# Reading a minibinder interface on a lactoylglutathione lyase family enzyme

The surface this binder covers is made mostly of loops, with a few strand residues among them. Two neighbouring tryptophans, an isoleucine and a phenylalanine offer a nonpolar patch, accompanied by glutamates, a lysine, a histidine and small polar residues. The target is a catechol 2,3-dioxygenase-like lactoylglutathione lyase family enzyme from Bacillaceae.

Target sequence: MSHRQIHSSLKVLLVSNLEKSKHYYREVLGCEVTEWWVIRDGFTGLAIKLLQADSPEDVSPNRCARGYNQTAPDVYCYVENWTALDELHAEFKEKGAKIVIEPWIDKEAGPWKEFAIVDPDNYCIAFGGTNENQQI

Starting binder, 92 residues: SKYSGMSKEEIAKELKKLKSQLEAAKSKEEQDRLKEQILEALQALIKANPTQDERSGAAMMMYYFATKGVKDVDKESVVFLLEMLIEALESN

This is the structural model for those sequences.
């Protein structure tokens, strides 16, 4: 590869109630909360900019449904391994997250394990990864 | 800027100093001055061969400064982001 031009990206979400969303991301998803971002696991982990929507119609999550070949999340998080995935799932369940896709394994693709949750505005956040031997 | 040409290690030491000074600063004038120095140090870091995490952190902070306004960024958020960036710099 000649050179990297884009080294990261970040999701911006319009939310119905900014303080409610900040509270949810802090307490349920274990994020640190700053003025603009909710962050977990460093700058290249989960980082989402939350903005107060001007009107309710601007809050527009994807449909988190498997009917379009796979999950259609608003944010997809790659996890280190299945131990980390299972620990995240257990933490989120304990803290009251709404889990919309329970953990499942796609052995034909790889194997790959994933689950998905929704936030207060039904923005879908999926978590997935391989079991071990992270790619080089 | 006075950070131009510094090594990544030297910039990390400067960012630690700036973070501590910002944490202690009580006047808006002092906070604004320190925020400007932090931005200058971040600009130097980008040129000092940063890792992906370091570059992403610097980019997020520089975007914050540029879009919100250097004087209008939230002090506590800047301190937290610097903490994360310094930790990343010291992991290498």
């Amino acid at each position: 590869m000649s050179h990297r031009q884009i080294h990261s990206s970040l999701k911006v979400l319009l939310v119905s109630n900014l303080e409610k969303s900040k509270h949810y991301y802090r307490e349920v998803l274990g994020c640190e909360v700053t003025e603009w971002w909710v962050i977990r696991d460093g700058f290249t982990g989960l980082a989402i900019k939350l903005l107060q929507a001007d009107s309710p119609e601007d809050v527009s999550p994807n449909r988190c449904a498997r009917g379009y070949n796979q999950t259609a999340p608003d944010v997809y998080c790659y996890v280190e391994n299945w131990t980390a995935l299972d620990e995240l799932h257990a933490e989120f369940k304990e803290k009251g997250a709404k889990i919309v896709i329970e953990p499942w394994i796609d052995k034909e693709a790889g194997p790959w394990k994933e689950f998905a949750i929704v936030d207060p505005d039904n923005y879908c956040i999926a978590f997935g990864g391989t079991n071990e031997n992270q790619q080089i | 800027s006075k950070y131009s040409g510094m090594s990544k290690e030297e910039i990390a030491k400067e960012l630690k100093k700036l973070k501590s000074q910002l944490e202690a600063a009580k006047s808006k004038e002092e906070q604004d001055r320190l925020k400007e120095q932090i931005l200058e140090a971040l600009q130097a870091l980008i040129k000092a061969n940063p890792t992906q995490d370091e570059r992403s952190g610097a980019a997020m902070m520089m975007y914050y400064f540029a879009t919100k306004g250097v004087k209008d960024v939230d002090k506590e958020s800047v301190v937290f982001l610097l903490e994360m960036l310094i930790e990343a710099l010291e992991s290498n």

The binder's helix 3 runs from target His7, past Phe43, to Trp36 and Trp37. Helix 4 covers target Glu32, Thr34 and Ile39, and the connecting loop meets Glu35. Each trial mutates the current lead, the best binder so far. All structures and outcomes here come from computation, and none has been measured experimentally.

## Trial 1: Thr67 to Tyr, Lys68 to Met

Both helix 3 residues rest against target Trp36, and Lys68 forms a salt bridge with target Glu35. Computed binding goes down, and the variant cannot be placed reliably on the target. Removing the charge pair or crowding the tryptophan could be responsible.

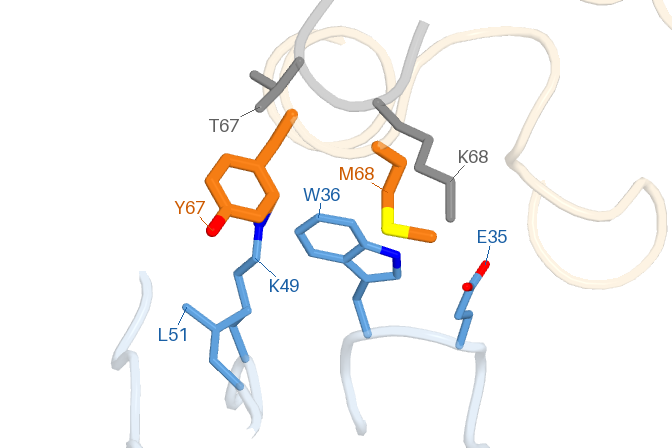
Thr67 to Tyr and Lys68 to Met, with old side chains gray, new ones orange, and target Glu35, Trp36, Lys49 and Leu51 blue. Here and below, any dashes link polar atoms that lie close in one sampled model; some don't hold up in repeat predictions, and the text doesn't count them.

## Trial 2: Tyr64 to Lys, Met84 to Gln

Tyr64, on helix 3, hydrogen-bonds to target Glu35 and lies against both tryptophans. Met84, on helix 4, touches target Ile39, Gly42 and Phe43. The variant is predicted to bind worse. Its bound geometry is uncertain, but both mutations bring polar groups to largely nonpolar surfaces, where shedding water is probably costly.

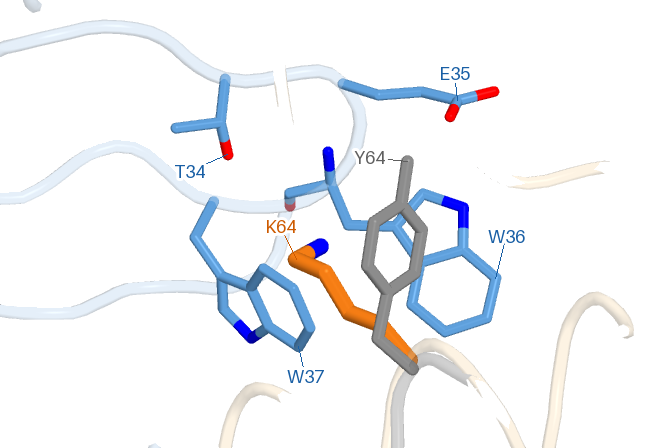
Tyr64 to Lys, overlaid on the earlier design's pose, beside target Glu35, Trp36 and Trp37.

## Trial 3: Arg55 to His, Asp74 to Arg, Met84 to Glu

Arg55, on helix 3, leans on target His7. The binder's loop residue Asp74 touches the like-charged target Glu35, and Met84 covers the nonpolar patch. Computed binding goes down, with no trustworthy arrangement to inspect. A carboxylate facing target Ile39 and Phe43 is a plausible liability, though the three effects cannot be separated.

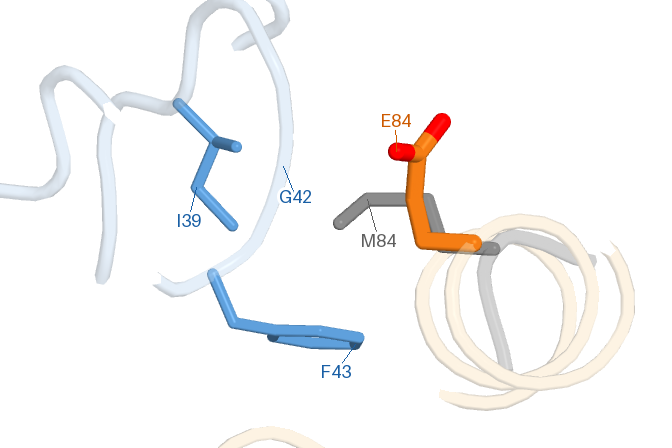
Met84 to Glu beside target Ile39, Gly42 and Phe43.

## Trial 4: Phe80 to Ile

Phe80, on helix 4, lies against target Glu32 and Thr34. With isoleucine, computed binding goes up sharply, and this variant becomes the current lead. Ile80 keeps only the Thr34 contact, while binder Met60 now reaches target Ile39. The smaller side chain may let the helices settle better, although the contacts alone do not explain so large a gain.

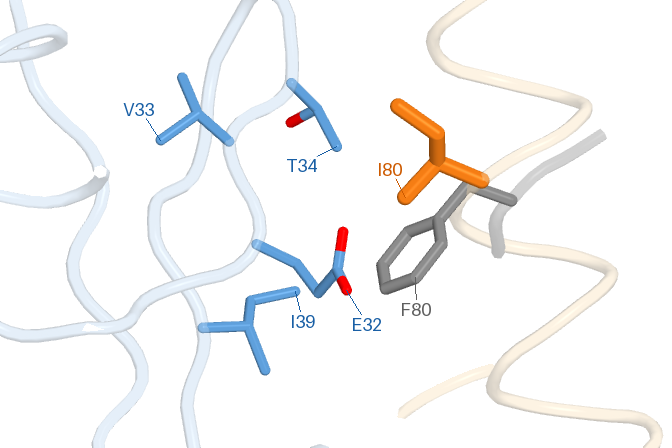
Phe80 to Ile beside target Glu32, Val33, Thr34 and Ile39.

## Trial 5: Met84 to Ser

In the current lead, Met84 spans target Glu32, Ile39 and Phe43. The serine variant is predicted to bind far worse. Ser84 reaches only Phe43, and binder Met60 also loses Ile39. A short polar side chain probably leaves this nonpolar area poorly covered.

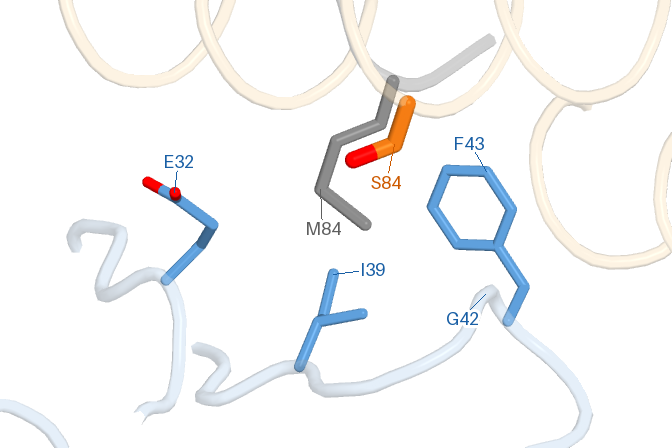
Met84 to Ser beside target Glu32, Ile39 and Phe43.

## Trial 6: Met84 to Leu

The same methionine, over target Glu32, Ile39 and Phe43, now becomes leucine. Computed binding is essentially unchanged, and the current lead keeps Met84. Leucine preserves those contacts, suggesting that nonpolar bulk is what matters here. Binder Met60 again loses Ile39, so that loss is unlikely to explain the serine result.

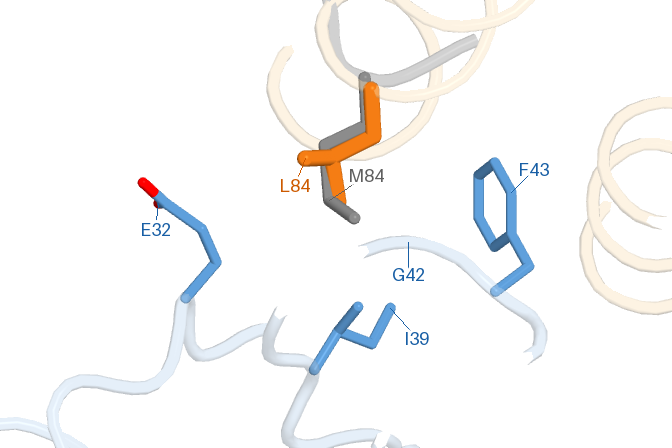
Met84 to Leu beside target Glu32, Ile39 and Phe43.

## Trial 7: Ala59 to Leu, Tyr64 to Leu

Ala59, on helix 3, grazes target His7, while Tyr64 engages target Glu35, Trp36 and Trp37. Computed binding goes down steeply. Leu59 finds no lasting partner. Leu64 still touches the tryptophans but loses Glu35, and binder Leu81 slips off Trp37. Losing the tyrosine's ring and hydroxyl seems the likelier cause, though neither mutation is tested alone.

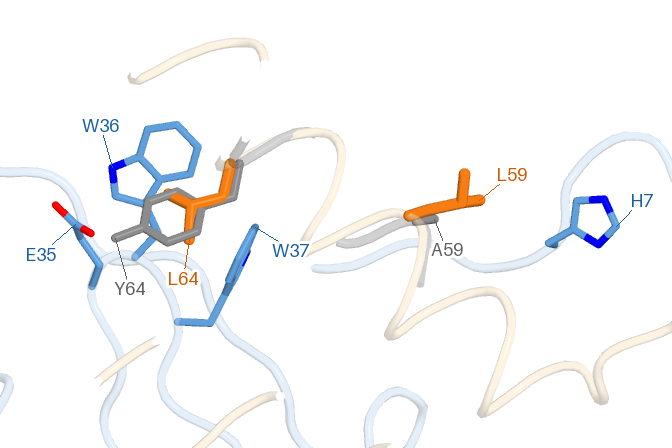
Ala59 to Leu and Tyr64 to Leu, with target His7, Glu35, Trp36 and Trp37.

## Trial 8: Ala59 to Asp, Tyr64 to Phe

Ala59 sits at the edge of target His7, and Tyr64 offers its hydroxyl to target Glu35. This pair is predicted to bind worse. Asp59 remains peripheral, while Phe64 keeps the ring's packing without the hydrogen bond. The milder loss than with leucines suggests that ring and hydroxyl both contribute, but position 59 clouds the comparison.

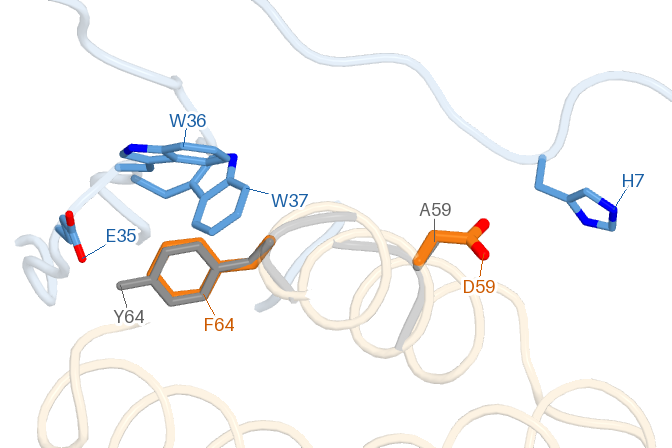
Ala59 to Asp and Tyr64 to Phe, with target His7, Glu35, Trp36 and Trp37.

## Trial 9: Asp53 to Thr, Ser56 to Tyr

Early in helix 3, Asp53 hydrogen-bonds to the target backbone at Phe43 and Thr44 and to the Thr44 side chain. Ser56 hydrogen-bonds to target Ser8. Computed binding goes down a long way. Thr53 merely touches Thr44, while Tyr56 meets target Ser8 and Phe43 and bonds to the Ser9 backbone. These additions may not repay the loss of the aspartate's network.

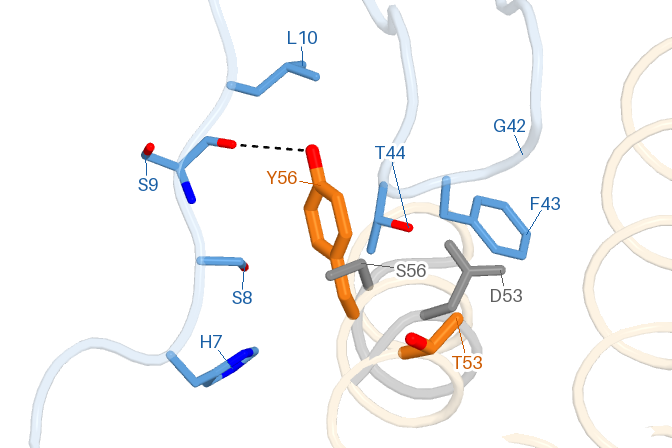
Asp53 to Thr and Ser56 to Tyr, with target Ser8, Ser9, Phe43 and Thr44.

## Trial 10: Tyr63 to Glu, Tyr64 to Ser

Tyr63, on helix 3, touches target Trp36 and hydrogen-bonds to target Lys49, while Tyr64 covers both tryptophans. The variant is predicted to bind much worse. Glu63 forms a salt bridge with Lys49 and Ser64 hydrogen-bonds to target Trp37, which binder Leu81 no longer touches. The new polar links apparently cannot replace the packing lost with the rings.

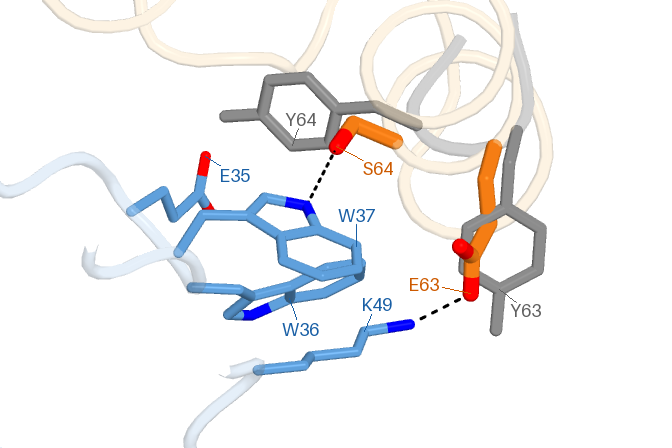
Tyr63 to Glu and Tyr64 to Ser, with target Glu35, Trp36, Trp37 and Lys49.

## Trial 11: Arg55 to Met, Ser56 to Ala

Arg55 rests on target His7, and Ser56 hydrogen-bonds to target Ser8. Computed binding goes up, and both mutations join the current lead. Met55 keeps the His7 contact, while Ala56 exchanges the hydrogen bond for contact with target Phe43. Both new side chains are easier to bury, and alanine favors helices, so either may contribute.

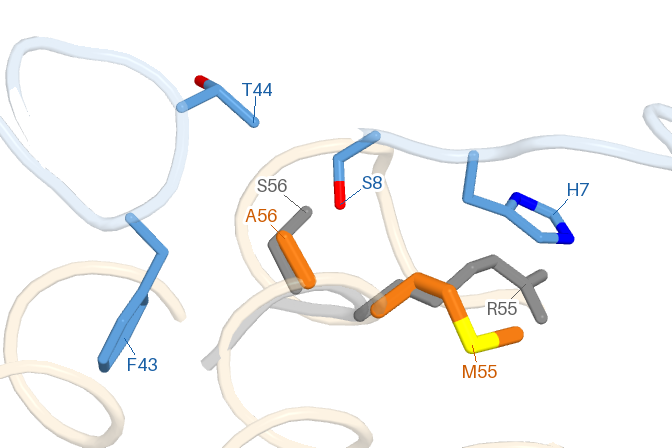
Arg55 to Met and Ser56 to Ala, with target His7, Ser8 and Phe43.

## Trial 12: Tyr64 to Val

Tyr64, the partner of target Glu35, Trp36 and Trp37, is now mutated alone. Computed binding goes down sharply, and no dependable bound structure emerges. This isolates the importance of position 64. A short, branched valine presumably supplies neither the broad face for the tryptophans nor the hydrogen bond for the glutamate.

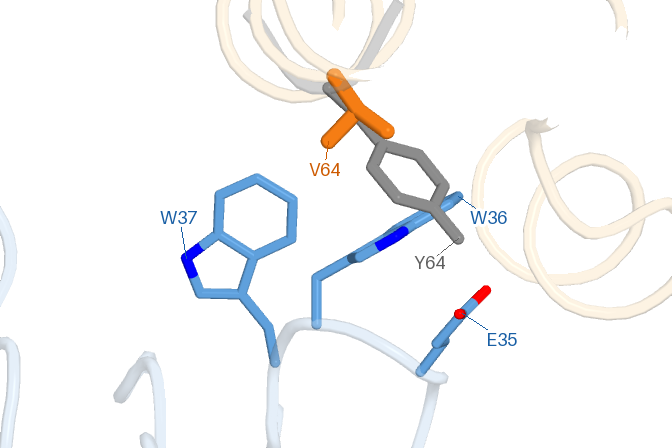
Tyr64 to Val beside target Glu35, Trp36 and Trp37.

## Trial 13: Leu81 to Phe

Leu81, on helix 4, nestles against target Thr34 and Trp37. With phenylalanine, the design is predicted to bind worse. Phe81 keeps both partners and adds target Ile39 and Phe43, while binder Met84 loses target Gly42. The contacts do not readily explain the decline, though the larger ring may crowd its neighbours.

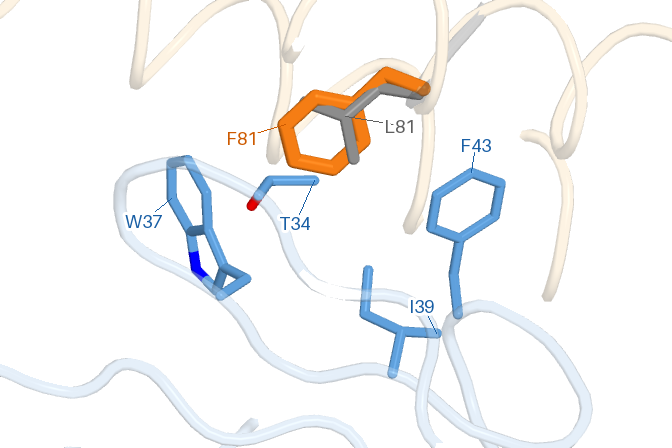
Leu81 to Phe beside target Thr34, Trp37, Ile39 and Phe43.

## Trial 14: Tyr63 to Glu, Thr67 to Val, Asp74 to Lys

Tyr63 touches both target tryptophans and hydrogen-bonds to target Lys49. Thr67 meets target Trp36, and Asp74 sits against target Glu35. The variant is predicted to bind better and becomes the current lead.

Glu63 forms a salt bridge with Lys49 and still touches Trp36. Val67 gives that tryptophan a wholly nonpolar neighbour, and Lys74 puts a positive residue against Glu35, though without a salt bridge. Better charge matching may help, but no single mutation can take the credit. The presence of Glu63 here suggests that losing Tyr64 is the main problem in trial 10.

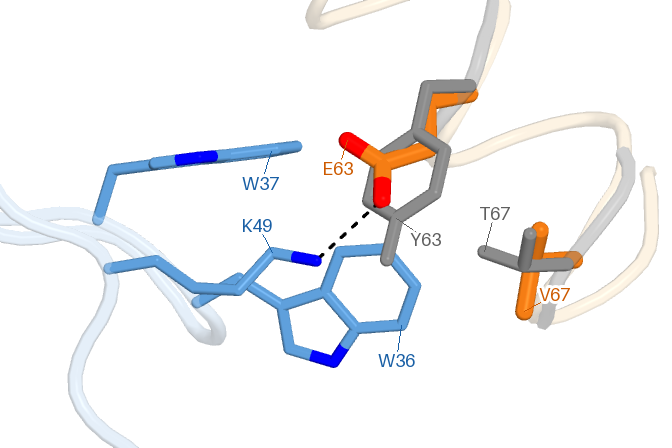
Tyr63 to Glu and Thr67 to Val, with target Trp36, Trp37 and Lys49.

## Trial 15: Asp53 to Tyr, Ala56 to Tyr, Leu81 to Asn

Asp53 holds the target loop at Phe43 and Thr44, Ala56 brushes it, and Leu81 contacts target Thr34 and Trp37. Computed binding goes down heavily, leaving the binder's placement uncertain. Lost hydrogen bonds, crowding by two rings and a polar amide beside Trp37 are all possible causes.

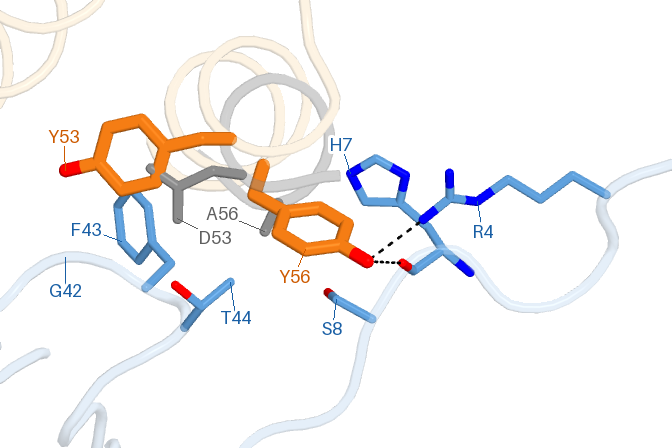
Asp53 to Tyr and Ala56 to Tyr, with target His7, Ser8, Phe43 and Thr44.

## Trial 16: Val67 to Phe, Leu81 to Ile, Met84 to Ser

Val67 touches target Trp36, while Leu81 and Met84 together cover target Glu32, Thr34, Trp37, Ile39 and Phe43. The combination is predicted to bind far worse. Phe67 only skims Trp36, Ile81 trades Thr34 for Phe43, and Ser84 retains just Phe43. Given trial 5, the serine could account for much of the loss.

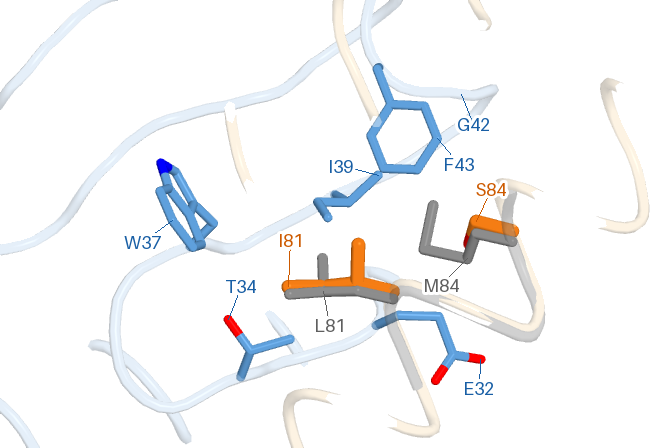
Leu81 to Ile and Met84 to Ser, with target Thr34, Trp37, Ile39 and Phe43.

## Trial 17: Asp53 to Ile, Val67 to Arg, Lys68 to Ala

Asp53 hydrogen-bonds to target Phe43 and Thr44. Val67 and Lys68 contact target Trp36, and the lysine also pairs with target Glu35. Computed binding goes down. Ile53 hardly reaches the loop, Arg67 brings positive charge near target Lys49, and Ala68 keeps Trp36 without the salt bridge. Each could cost something.

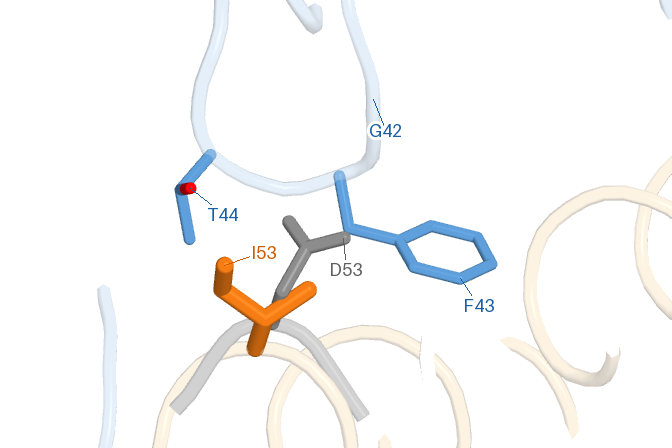
Asp53 to Ile beside target Gly42, Phe43 and Thr44.

## Trial 18: Gln52 to Asp, Met55 to Thr, Met60 to Val

Along helix 3, Gln52 grazes target His7 and Thr44, Met55 lies on His7, and Met60 spans target Trp37, Ile39 and Phe43. The variant is predicted to bind much worse. Asp52 and Thr55 scarcely meet His7, and Val60 misses Ile39. Binder Glu63 and Leu85 also lose target Trp36 and Phe43, respectively. The shorter side chains probably loosen packing across the interface.

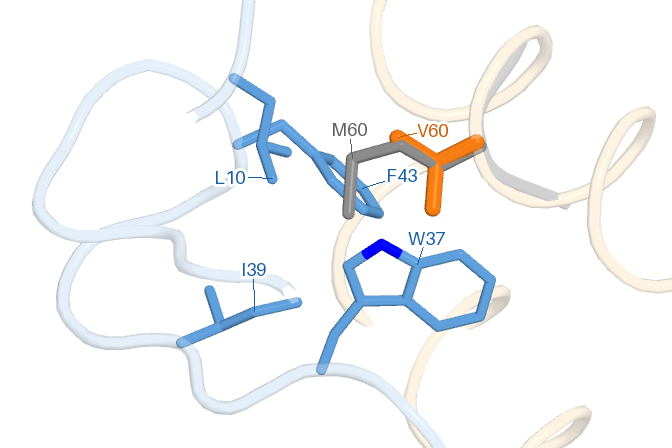
Met60 to Val beside target Leu10, Trp37, Ile39 and Phe43.

## Trial 19: Met55 to Gln, Val67 to Leu

Met55 contacts target His7, and Val67 contacts target Trp36. Computed binding holds about level, so the current lead stays. Gln55 still rests on His7, while Leu67 makes only glancing contact with Trp36. Both positions appear to allow some variation, unless opposing effects cancel.

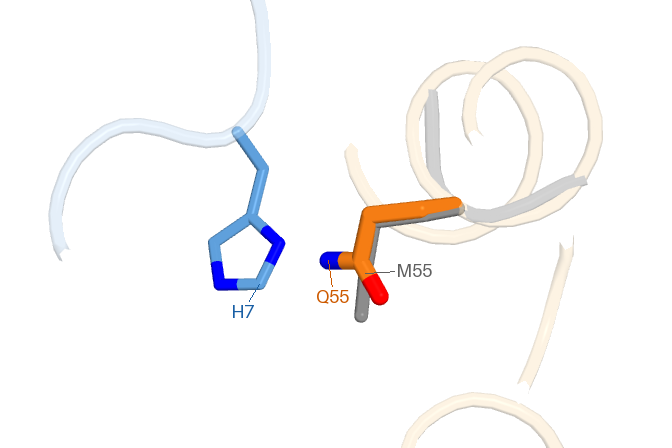
Met55 to Gln beside target His7.

## The resulting design

The best design overall comes from trial 14 and is predicted to bind far better than the start. It carries Arg55 to Met, Ser56 to Ala, Tyr63 to Glu, Thr67 to Val, Asp74 to Lys and Phe80 to Ile, and its interface is modelled with confidence.

Final sequence: SKYSGMSKEEIAKELKKLKSQLEAAKSKEEQDRLKEQILEALQALIKANPTQDEMAGAAMMMEYFAVKGVKDVKKESVVILLEMLIEALESN

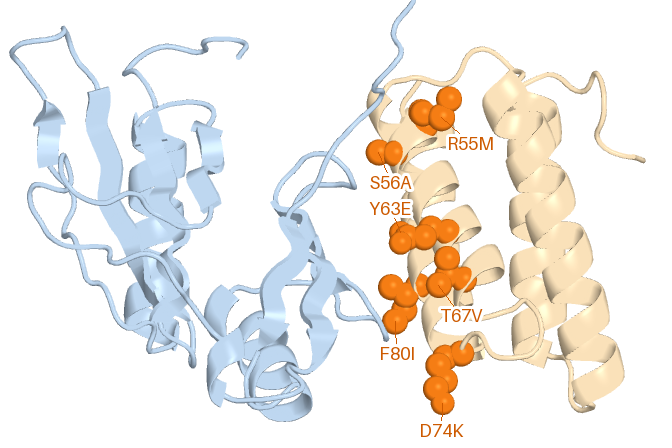
The whole final complex, with the target pale blue, the binder pale orange and side chains that differ from the start as orange spheres.

## What this target wants from a binder

The predictions favor well-fitted cover for target Trp36, Trp37, Ile39 and Phe43. Single mutations give the clearest guidance: tyrosine at binder position 64, to meet the tryptophans and hydrogen-bond to target Glu35, and methionine or leucine at 84. They also favor isoleucine at 80 and leucine at 81 over the larger phenylalanine.

Evidence from combined mutations is less direct. It favors binder Met60 across the nonpolar patch, Asp53 against the target loop at Phe43 and Thr44, a small residue at 56, methionine or glutamine at 55, and valine or leucine at 67. It also favors complementary charges, with binder Glu63 facing target Lys49, and binder Lys68 and Lys74 near target Glu35.

The predictions argue against shortening the central packing residues, placing polar groups on the nonpolar patch, and giving up the hydrogen bonds of binder Asp53. They also caution against adding bulk just to touch more of the target, since extra contacts need not raise computed binding.